Design review of an antibody Fv against UniProt O27280

The target was the protein with UniProt accession O27280, possibly a single domain of it.

Target sequence: MDSMNVPEVLEIKRIVEESESVKTFIFSWDFRREVRPGQFVMVWDFRDEKPMSVSLIDPVRSEIGISIRRVGEFTDRVHGLSEGDLLGIRGPYGRGFELMGRDILLVGGGIGMAPLAALADEATARGMRVDALVAARTADELLFLDRLEAAGVNISTCTDDGSCGFKGFAHERLLTLEENHDMAAVCGPEPMMFQVMRILDERDVPAQLSLERYMKCAVGICGQCCLDDTGFRVCAEGPVFWSQELSRVREFGRYRRDPAGRRVPW

Starting Fv, numbered sequentially along each chain: VH: QVQLVQSGAEVKKPGSSVKVSCKASGGTFSSYAISWVRQAPGQGLEWMGRIIPRFGKANYAQKFQGRVTITADKSTSTAYMELSSLRSEDTAVYYCARDSQYEGWFDPWGQGTAVTVSS VL: DIQMTQSPSSLSASVGDRVTITCRASQSISSYLSWYQQKPGKAPKLLIYAASSLQSGVPSRFSGSGSGTDFTLTITSLQPEDFATYYCQQSYDTPRTFGQGTKVEIK

The predicted pose of the binder on its target:
Amino acid sequence: MDSMNVPEVLEIKRIVEESESVKTFIFSWDFRREVRPGQFVMVWDFRDEKPMSVSLIDPVRSEIGISIRRVGEFTDRVHGLSEGDLLGIRGPYGRGFELMGRDILLVGGGIGMAPLAALADEATARGMRVDALVAARTADELLFLDRLEAAGVNISTCTDDGSCGFKGFAHERLLTLEENHDMAAVCGPEPMMFQVMRILDERDVPAQLSLERYMKCAVGICGQCCLDDTGFRVCAEGPVFWSQELSRVREFGRYRRDPAGRRVPW
Amino acid sequence: QVQLVQSGAEVKKPGSSVKVSCKASGGTFSSYAISWVRQAPGQGLEWMGRIIPRFGKANYAQKFQGRVTITADKSTSTAYMELSSLRSEDTAVYYCARDSQYEGWFDPWGQGTAVTVSS
Amino acid sequence: DIQMTQSPSSLSASVGDRVTITCRASQSISSYLSWYQQKPGKAPKLLIYAASSLQSGVPSRFSGSGSGTDFTLTITSLQPEDFATYYCQQSYDTPRTFGQGTKVEIK
């Protein structure tokens, strides 16, 4: 029996408040079911099921953490839960990030820092030098800064309103940073990721980007997560793609599709 | 490199209040929590509460609930702990410390602020 | 509240000795356990976090072990600068709580 396809009901062990709108929910986890940075899980609150990024992977304590931004009814209900309450978890699903070289750049926007925080832990554990560009609209929405600093990550920040670090967008800050990384990992709002990808491609920095699409089955059957032009399924062939894979996708960074398949501008 | 510098020693009368400051330098002040821990003469360490400056929310040990107020001023990178209705048993050294949220360890610590409550 | 009980309350030792200090939690705290060193008139200094992880800049003669309820700090070859009071601290739950301390004195 493949336990990845059936939700396991788990007790919320701890809750960490990351910001006014983001909480990390920590569960005991049996690591015979391996989890890699960039993979996602489906979180079930006994009414609805939504994909969520794994932000903490701790085999030593047998724990995972799932960071959830409050954005609607489902996430509002989950944010109302307490330690000891139950959630269903199925997965992990998808292709995670692949580490290479000795120096990595992380570029994260908002909740997109969640999978990158997990990647940073793995990279520093391997002895890599990790630089992170952490972006948000405001200082209060910058995520995981303390955790990244404690892990030895070199942090640069930017905020749209200038309340912390560089005032402006992530790609604008990136233009002022060093160009000598062996690879990059990028996750955040798709318009941000598109602009960052273009800069990294011009610098010949291999980049992996984590995409978000609507998901129903999470195992590649229903086709709801497909990308235009390539037919890649985000839940099966992604959510992490190399920039070369995405360079031929005209949809990326320009529009999205709603659950009915209609084009919606970004 | 985070450094925490606290306000100077204070002598207070019973029934009054004291407000201790903790100024941070290095790092991004709003990116970490600040905890307050006290130590009475010859005694161990006692956690009082913490603040997460990013959203201004403080949590308190139940023993101090109602007497302690912890605040932060992001514009000056300073956290404050105010303890009211002082008694002689509140005589202690009061420390602030950077709080690592996930792991819950404290590093670095401020140098400490001696508060003496005597009539 | 989670109570932390250290043993012994004090000990006398000579330079070069192996010293062991134990800490017991009143309930399981997984590995959410830190060790601190405090010298008179000074703030505590973090030595060990996550039960067994050595803080940067701390000499390798310090080590921590344990999980659940029982934890140990070991100094494998005591040095003159190690005479101090040592505290364990749990971070599993709030309020954060400390052991009562163990004073290590020169014999």

All structures and binding effects described here were predicted by computation, and none was measured.

The first variant, heavy R98Y, was predicted to weaken binding. Heavy Arg98, at the base of CDR-H3, had formed salt bridges with target Asp146 and Glu149, whereas the tyrosine variant could not be placed reliably. Losing a positive charge beside these acids was a plausible cause. The starting design remained the template.

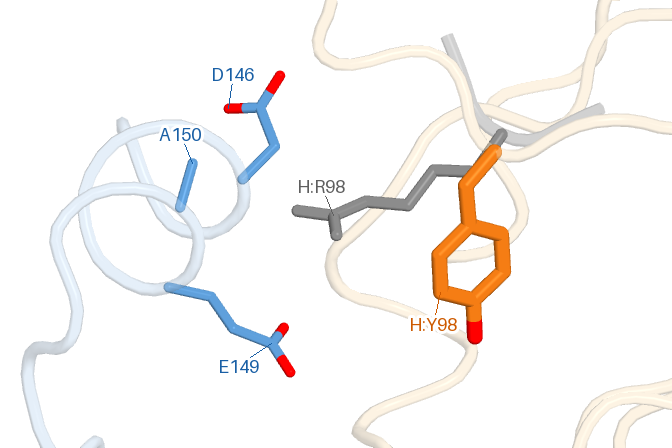
Heavy R98Y near target Asp146, Glu149 and Ala150, with the old side chain gray, the new one orange and target residues blue. The close-ups each come from a single predicted structure, whose polar contacts are dashed; only those that persist from model to model count as bonds in the text.

With heavy Q101H, computed binding went down. Heavy Gln101 in CDR-H3 had only grazed target Val16, Glu17 and Asp146, and the histidine variant gave no trustworthy binding geometry, so the contacts did not explain the loss. Glutamine stayed.

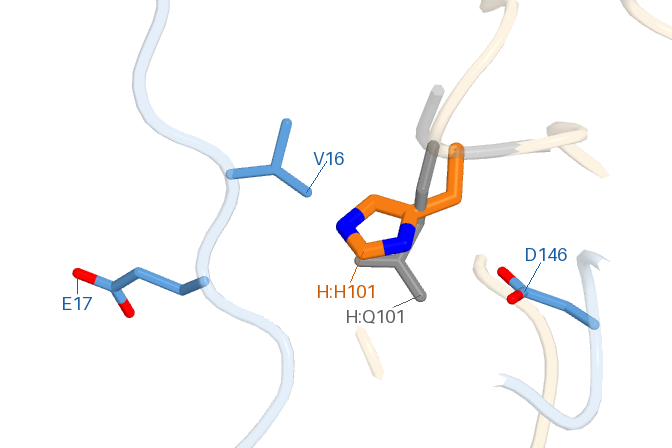
Heavy Q101H near target Val16, Glu17 and Asp146.

Heavy W105Y was predicted to improve binding and entered the template. The CDR-H3 tryptophan had rested against target Ala150, while the tyrosine made no lasting target contact. The smaller ring may have let the loop settle better, but no new interaction accounted for the gain.

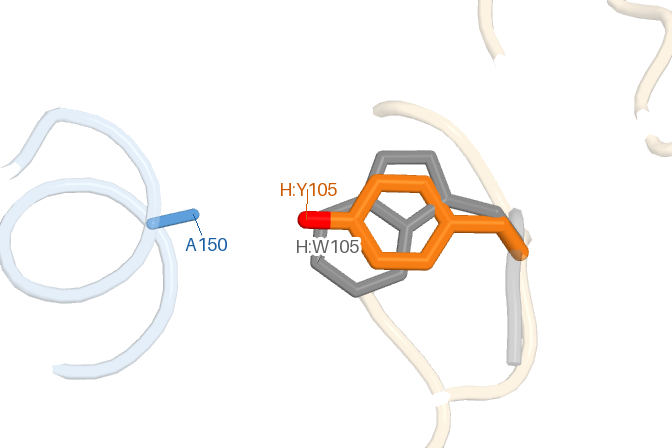
Heavy W105Y near target Ala150.

Predicted affinity was higher for heavy S30R + heavy S100D + light R96Q, which became the template. Heavy Arg30 in CDR-H1 reached target Leu145, where serine had made no steady contact. Heavy Asp100 lost serine's faint touch on target Asp146, and neither residue at light position 96 engaged the target consistently.

Elsewhere, heavy Ser31 settled against target Glu18. Heavy Arg54 took over the salt bridge to target Asp140 from heavy Lys74, giving up its hydrogen bond to the target Glu18 backbone. No single substitution could be credited.

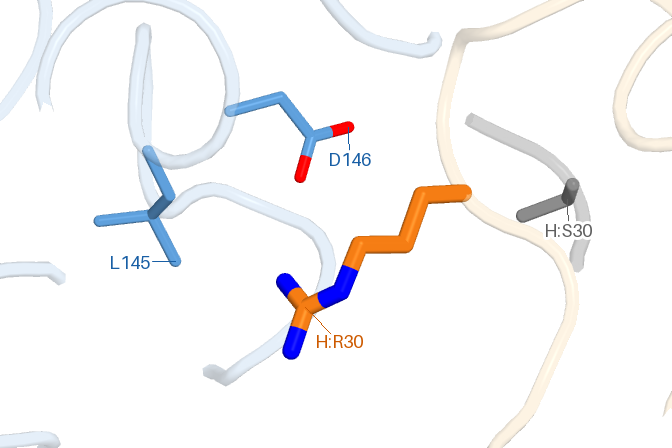
Heavy S30R near target Leu145 and Asp146, with the old binder laid onto the new pose.

Heavy A33Y + light Q96R was predicted to impair binding and was dropped. Neither position held a target contact before or after. Heavy Arg54 traded its salt bridge with target Asp140 for the earlier backbone bond, and heavy Ser31 left target Glu18, although heavy Tyr102 and light Tyr32 gained hydrogen bonds to target Arg14. The effect appeared indirect and could have come from either substitution.

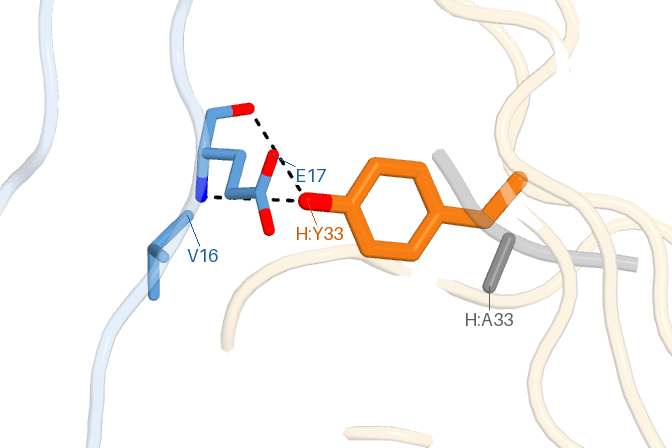
Heavy A33Y near target Val16 and Glu17.

For heavy K57R + light S31Y + light Y92D, computed binding went down sharply, and the template was unchanged. Light Ser31 in CDR-L1 had hydrogen-bonded to target Arg61 through both backbone and side chain. Tyrosine merely lay against target Val60 and Arg61, and neighboring light Tyr32 lost its packing on target Glu63.

Heavy Arg57 formed a salt bridge with target Glu17, which lysine had only brushed, but also approached the like charge of target Lys23. Light position 92 stayed at the fringe of target Lys13 and Arg14. The lost hydrogen bonds were a plausible cost, though not an isolated one.

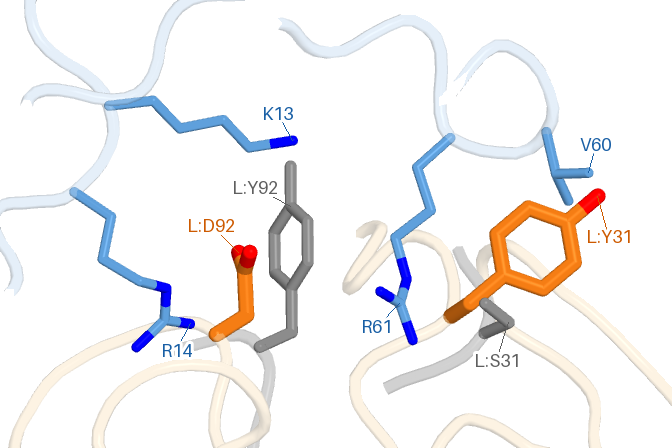
Light S31Y + light Y92D near target Lys13, Arg14, Val60 and Arg61.

Heavy S31T was predicted to strengthen binding and was carried forward. Threonine kept serine's packing against target Glu18 and added backbone and side-chain hydrogen bonds to target Asp146, while heavy Arg54 gained packing on target Asp140. The branched side chain may have held its hydroxyl in a better orientation for the carboxylate.

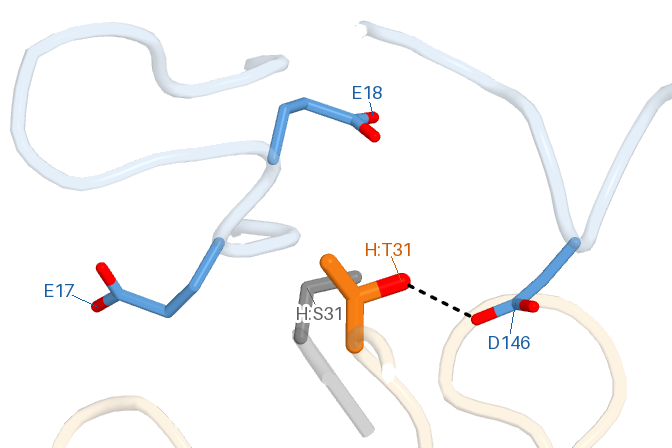
Heavy S31T near target Glu17, Glu18 and Asp146.

Heavy T31S + heavy F55L + light Q96R left predicted affinity about the same and was not adopted. Heavy Ser31 lost the bonds to target Asp146, and light Arg96 sat near the positive target Arg14. In CDR-H2, heavy Leu55 covered target Glu17, Ser19 and Glu20 as phenylalanine had, suggesting that this packing needed no aromatic ring. The apparent costs were either small or offset.

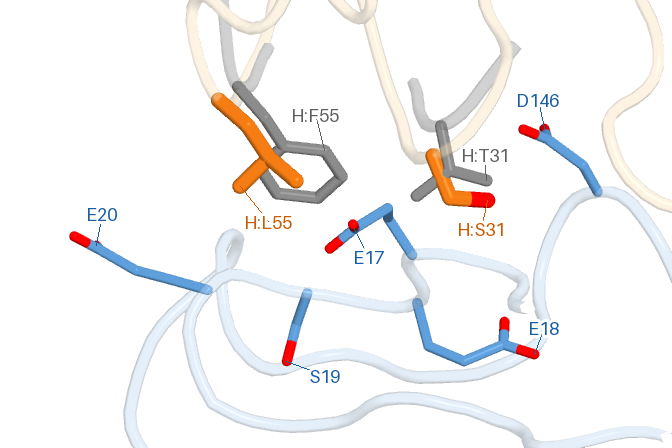
Heavy F55L + heavy T31S near target Glu17, Glu18, Ser19, Glu20 and Asp146.

Predicted affinity was slightly lower with heavy T31S + light S34N + light Q96R, so the template stood. Heavy Ser31 kept a side-chain hydrogen bond to target Asp146 but lost the backbone bond and the packing on target Glu18. Light position 34 stayed out of contact, and light Arg96 again neared target Arg14. Looser CDR-H1 contact or charge repulsion may have contributed.

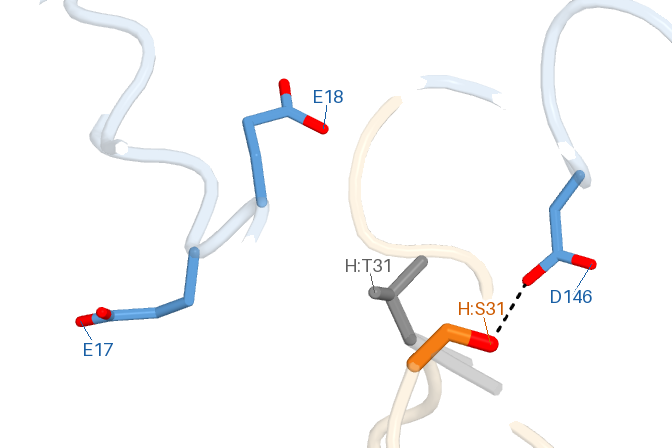
Heavy T31S near target Glu17, Glu18 and Asp146.

With heavy F55T + light S30N, computed binding went up, and both joined the template. Light Asn30 packed against target Arg61 and hydrogen-bonded to its backbone, where the shorter serine had hardly reached. Heavy Thr55 largely withdrew from target Glu17, Ser19 and Glu20. Beside it, heavy Arg54 exchanged its salt bridge to target Asp140 for packing on target Ser19 and bonds to the backbones of target Glu18 and Leu142. Either loop, or both, could have supplied the gain.

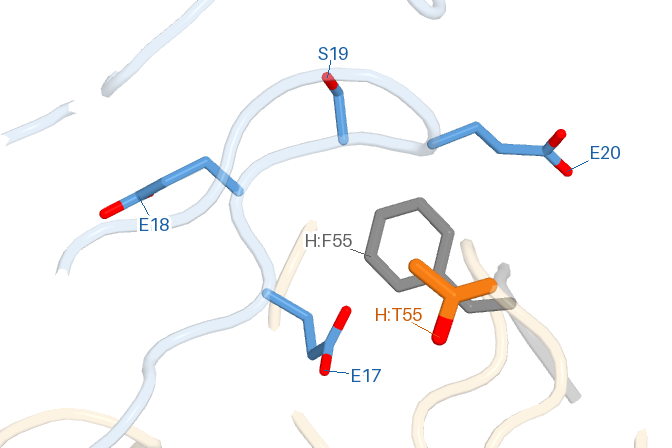
Heavy F55T near target Glu17, Glu18, Ser19 and Glu20.

Heavy T31S + heavy K57R made little difference to computed binding and was set aside. Heavy Ser31 packed against target Glu18 instead of bonding to target Asp146. In this template heavy Lys57 already formed a salt bridge with target Glu17, so arginine repeated that contact while approaching target Lys23. New hydrogen bonds elsewhere, including one from heavy Thr55 to target Glu17, may have balanced the losses.

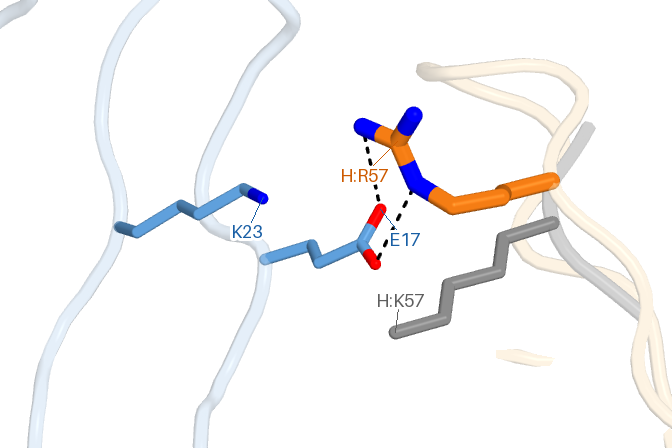
Heavy K57R near target Glu17 and Lys23.

Heavy Q101K was predicted to weaken binding greatly and was rejected. Heavy Gln101 had by now become well embedded, packing on target Val16 and Glu17, bonding to the latter's backbone and using its own backbone to bond with target Arg14. Lysine instead paired with target Glu149, and the Fv adopted a different pose. That salt bridge apparently could not replace the fit of a neutral amide against the target strand.

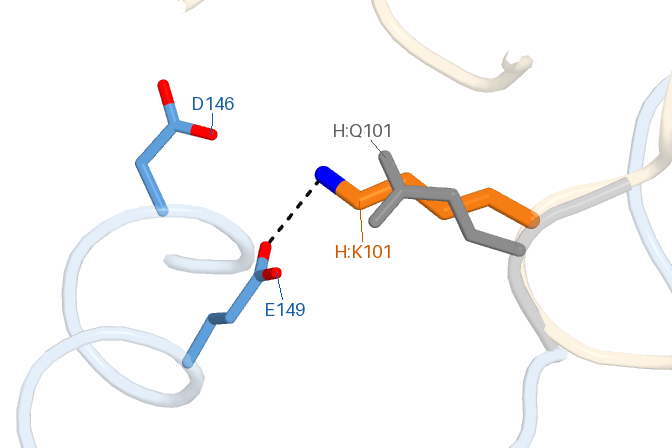
Heavy Q101K near target Asp146 and Glu149, with the old binder laid onto the new pose.

Computed binding was essentially level for heavy K57R + heavy N59R + light S31N, and the template was retained. Heavy Arg59 gained a salt bridge to target Glu83, while heavy Arg57 again paired with target Glu17 close to target Lys23. Light Asn31 packed on target Arg61 and kept a side-chain hydrogen bond to it, but lost the backbone bond. Heavy Gln101 also lost its backbone bond to target Arg14. Gains and losses seemed to cancel.

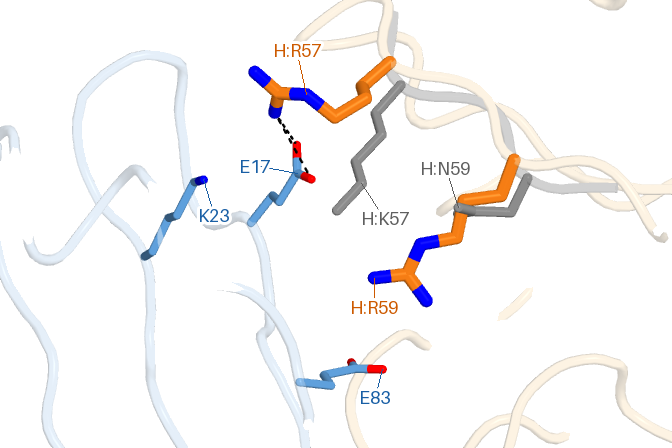
Heavy K57R + heavy N59R near target Glu17, Lys23 and Glu83.

Heavy K57R + light S31N + light Y92D was predicted to impair binding and was not kept. Heavy Arg57 and light Asn31 behaved as in the preceding variant. Light Asp92 gained a salt bridge to target Lys13 and a backbone hydrogen bond to target Arg14, residues that tyrosine had only skimmed. However, heavy Gln101 lost both its bond to target Arg14 and its packing on target Glu17. This loosening of CDR-H3 may have outweighed the new charge pair.

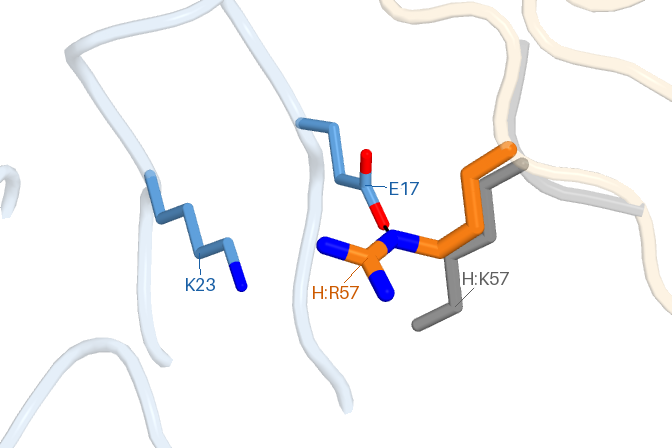
Heavy K57R near target Glu17 and Lys23.

The best design carried heavy S30R + S31T + F55T + S100D + W105Y and light S30N + R96Q. Its predicted affinity was far higher than that of the starting Fv, and its interface was modelled with confidence.

Final sequence: VH: QVQLVQSGAEVKKPGSSVKVSCKASGGTFRTYAISWVRQAPGQGLEWMGRIIPRTGKANYAQKFQGRVTITADKSTSTAYMELSSLRSEDTAVYYCARDDQYEGYFDPWGQGTAVTVSS VL: DIQMTQSPSSLSASVGDRVTITCRASQSINSYLSWYQQKPGKAPKLLIYAASSLQSGVPSRFSGSGSGTDFTLTITSLQPEDFATYYCQQSYDTPQTFGQGTKVEIK

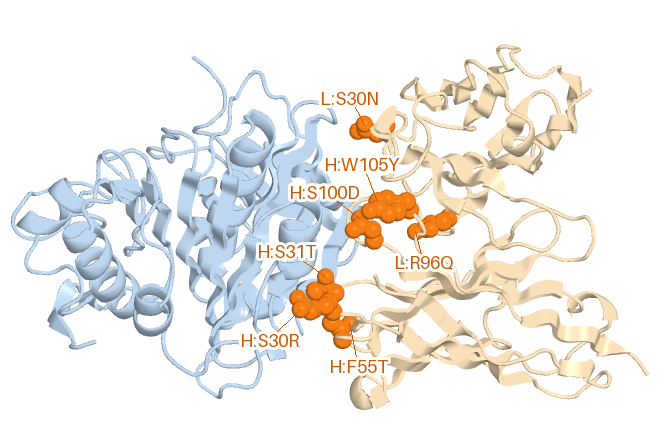
The whole final complex, with the target pale blue, the binder pale orange and side chains that differ from the start as orange spheres.

The predictions favored a binder anchored on the target strand around Arg14 to Glu18. Heavy position 101 suited glutamine, with heavy Tyr102 lying against target Val16, Ile26 and Leu56 and hydrogen-bonding to target Glu18 and Arg147. Heavy Arg54 supplied bonds to the target backbone, and lysine sufficed at heavy position 57 opposite target Glu17. Target Asp146 suited a small hydroxyl at heavy position 31, where threonine beat serine as a lone substitution, although serine cost little in combinations. Target Arg61 was best met by the small polar light Asn30 and Ser31 together with the acidic heavy Glu103. Tyrosine was preferred to tryptophan at heavy position 105.

The predictions argued against histidine or lysine at heavy position 101 and, in the starting design, tyrosine in place of heavy Arg98. Evidence against tyrosine at light position 31, aspartate at light position 92 and arginine at light position 96 was weaker, because it came only from combined substitutions. Extra salt bridges were no reliable route to higher predicted affinity when existing backbone hydrogen bonds were lost alongside them.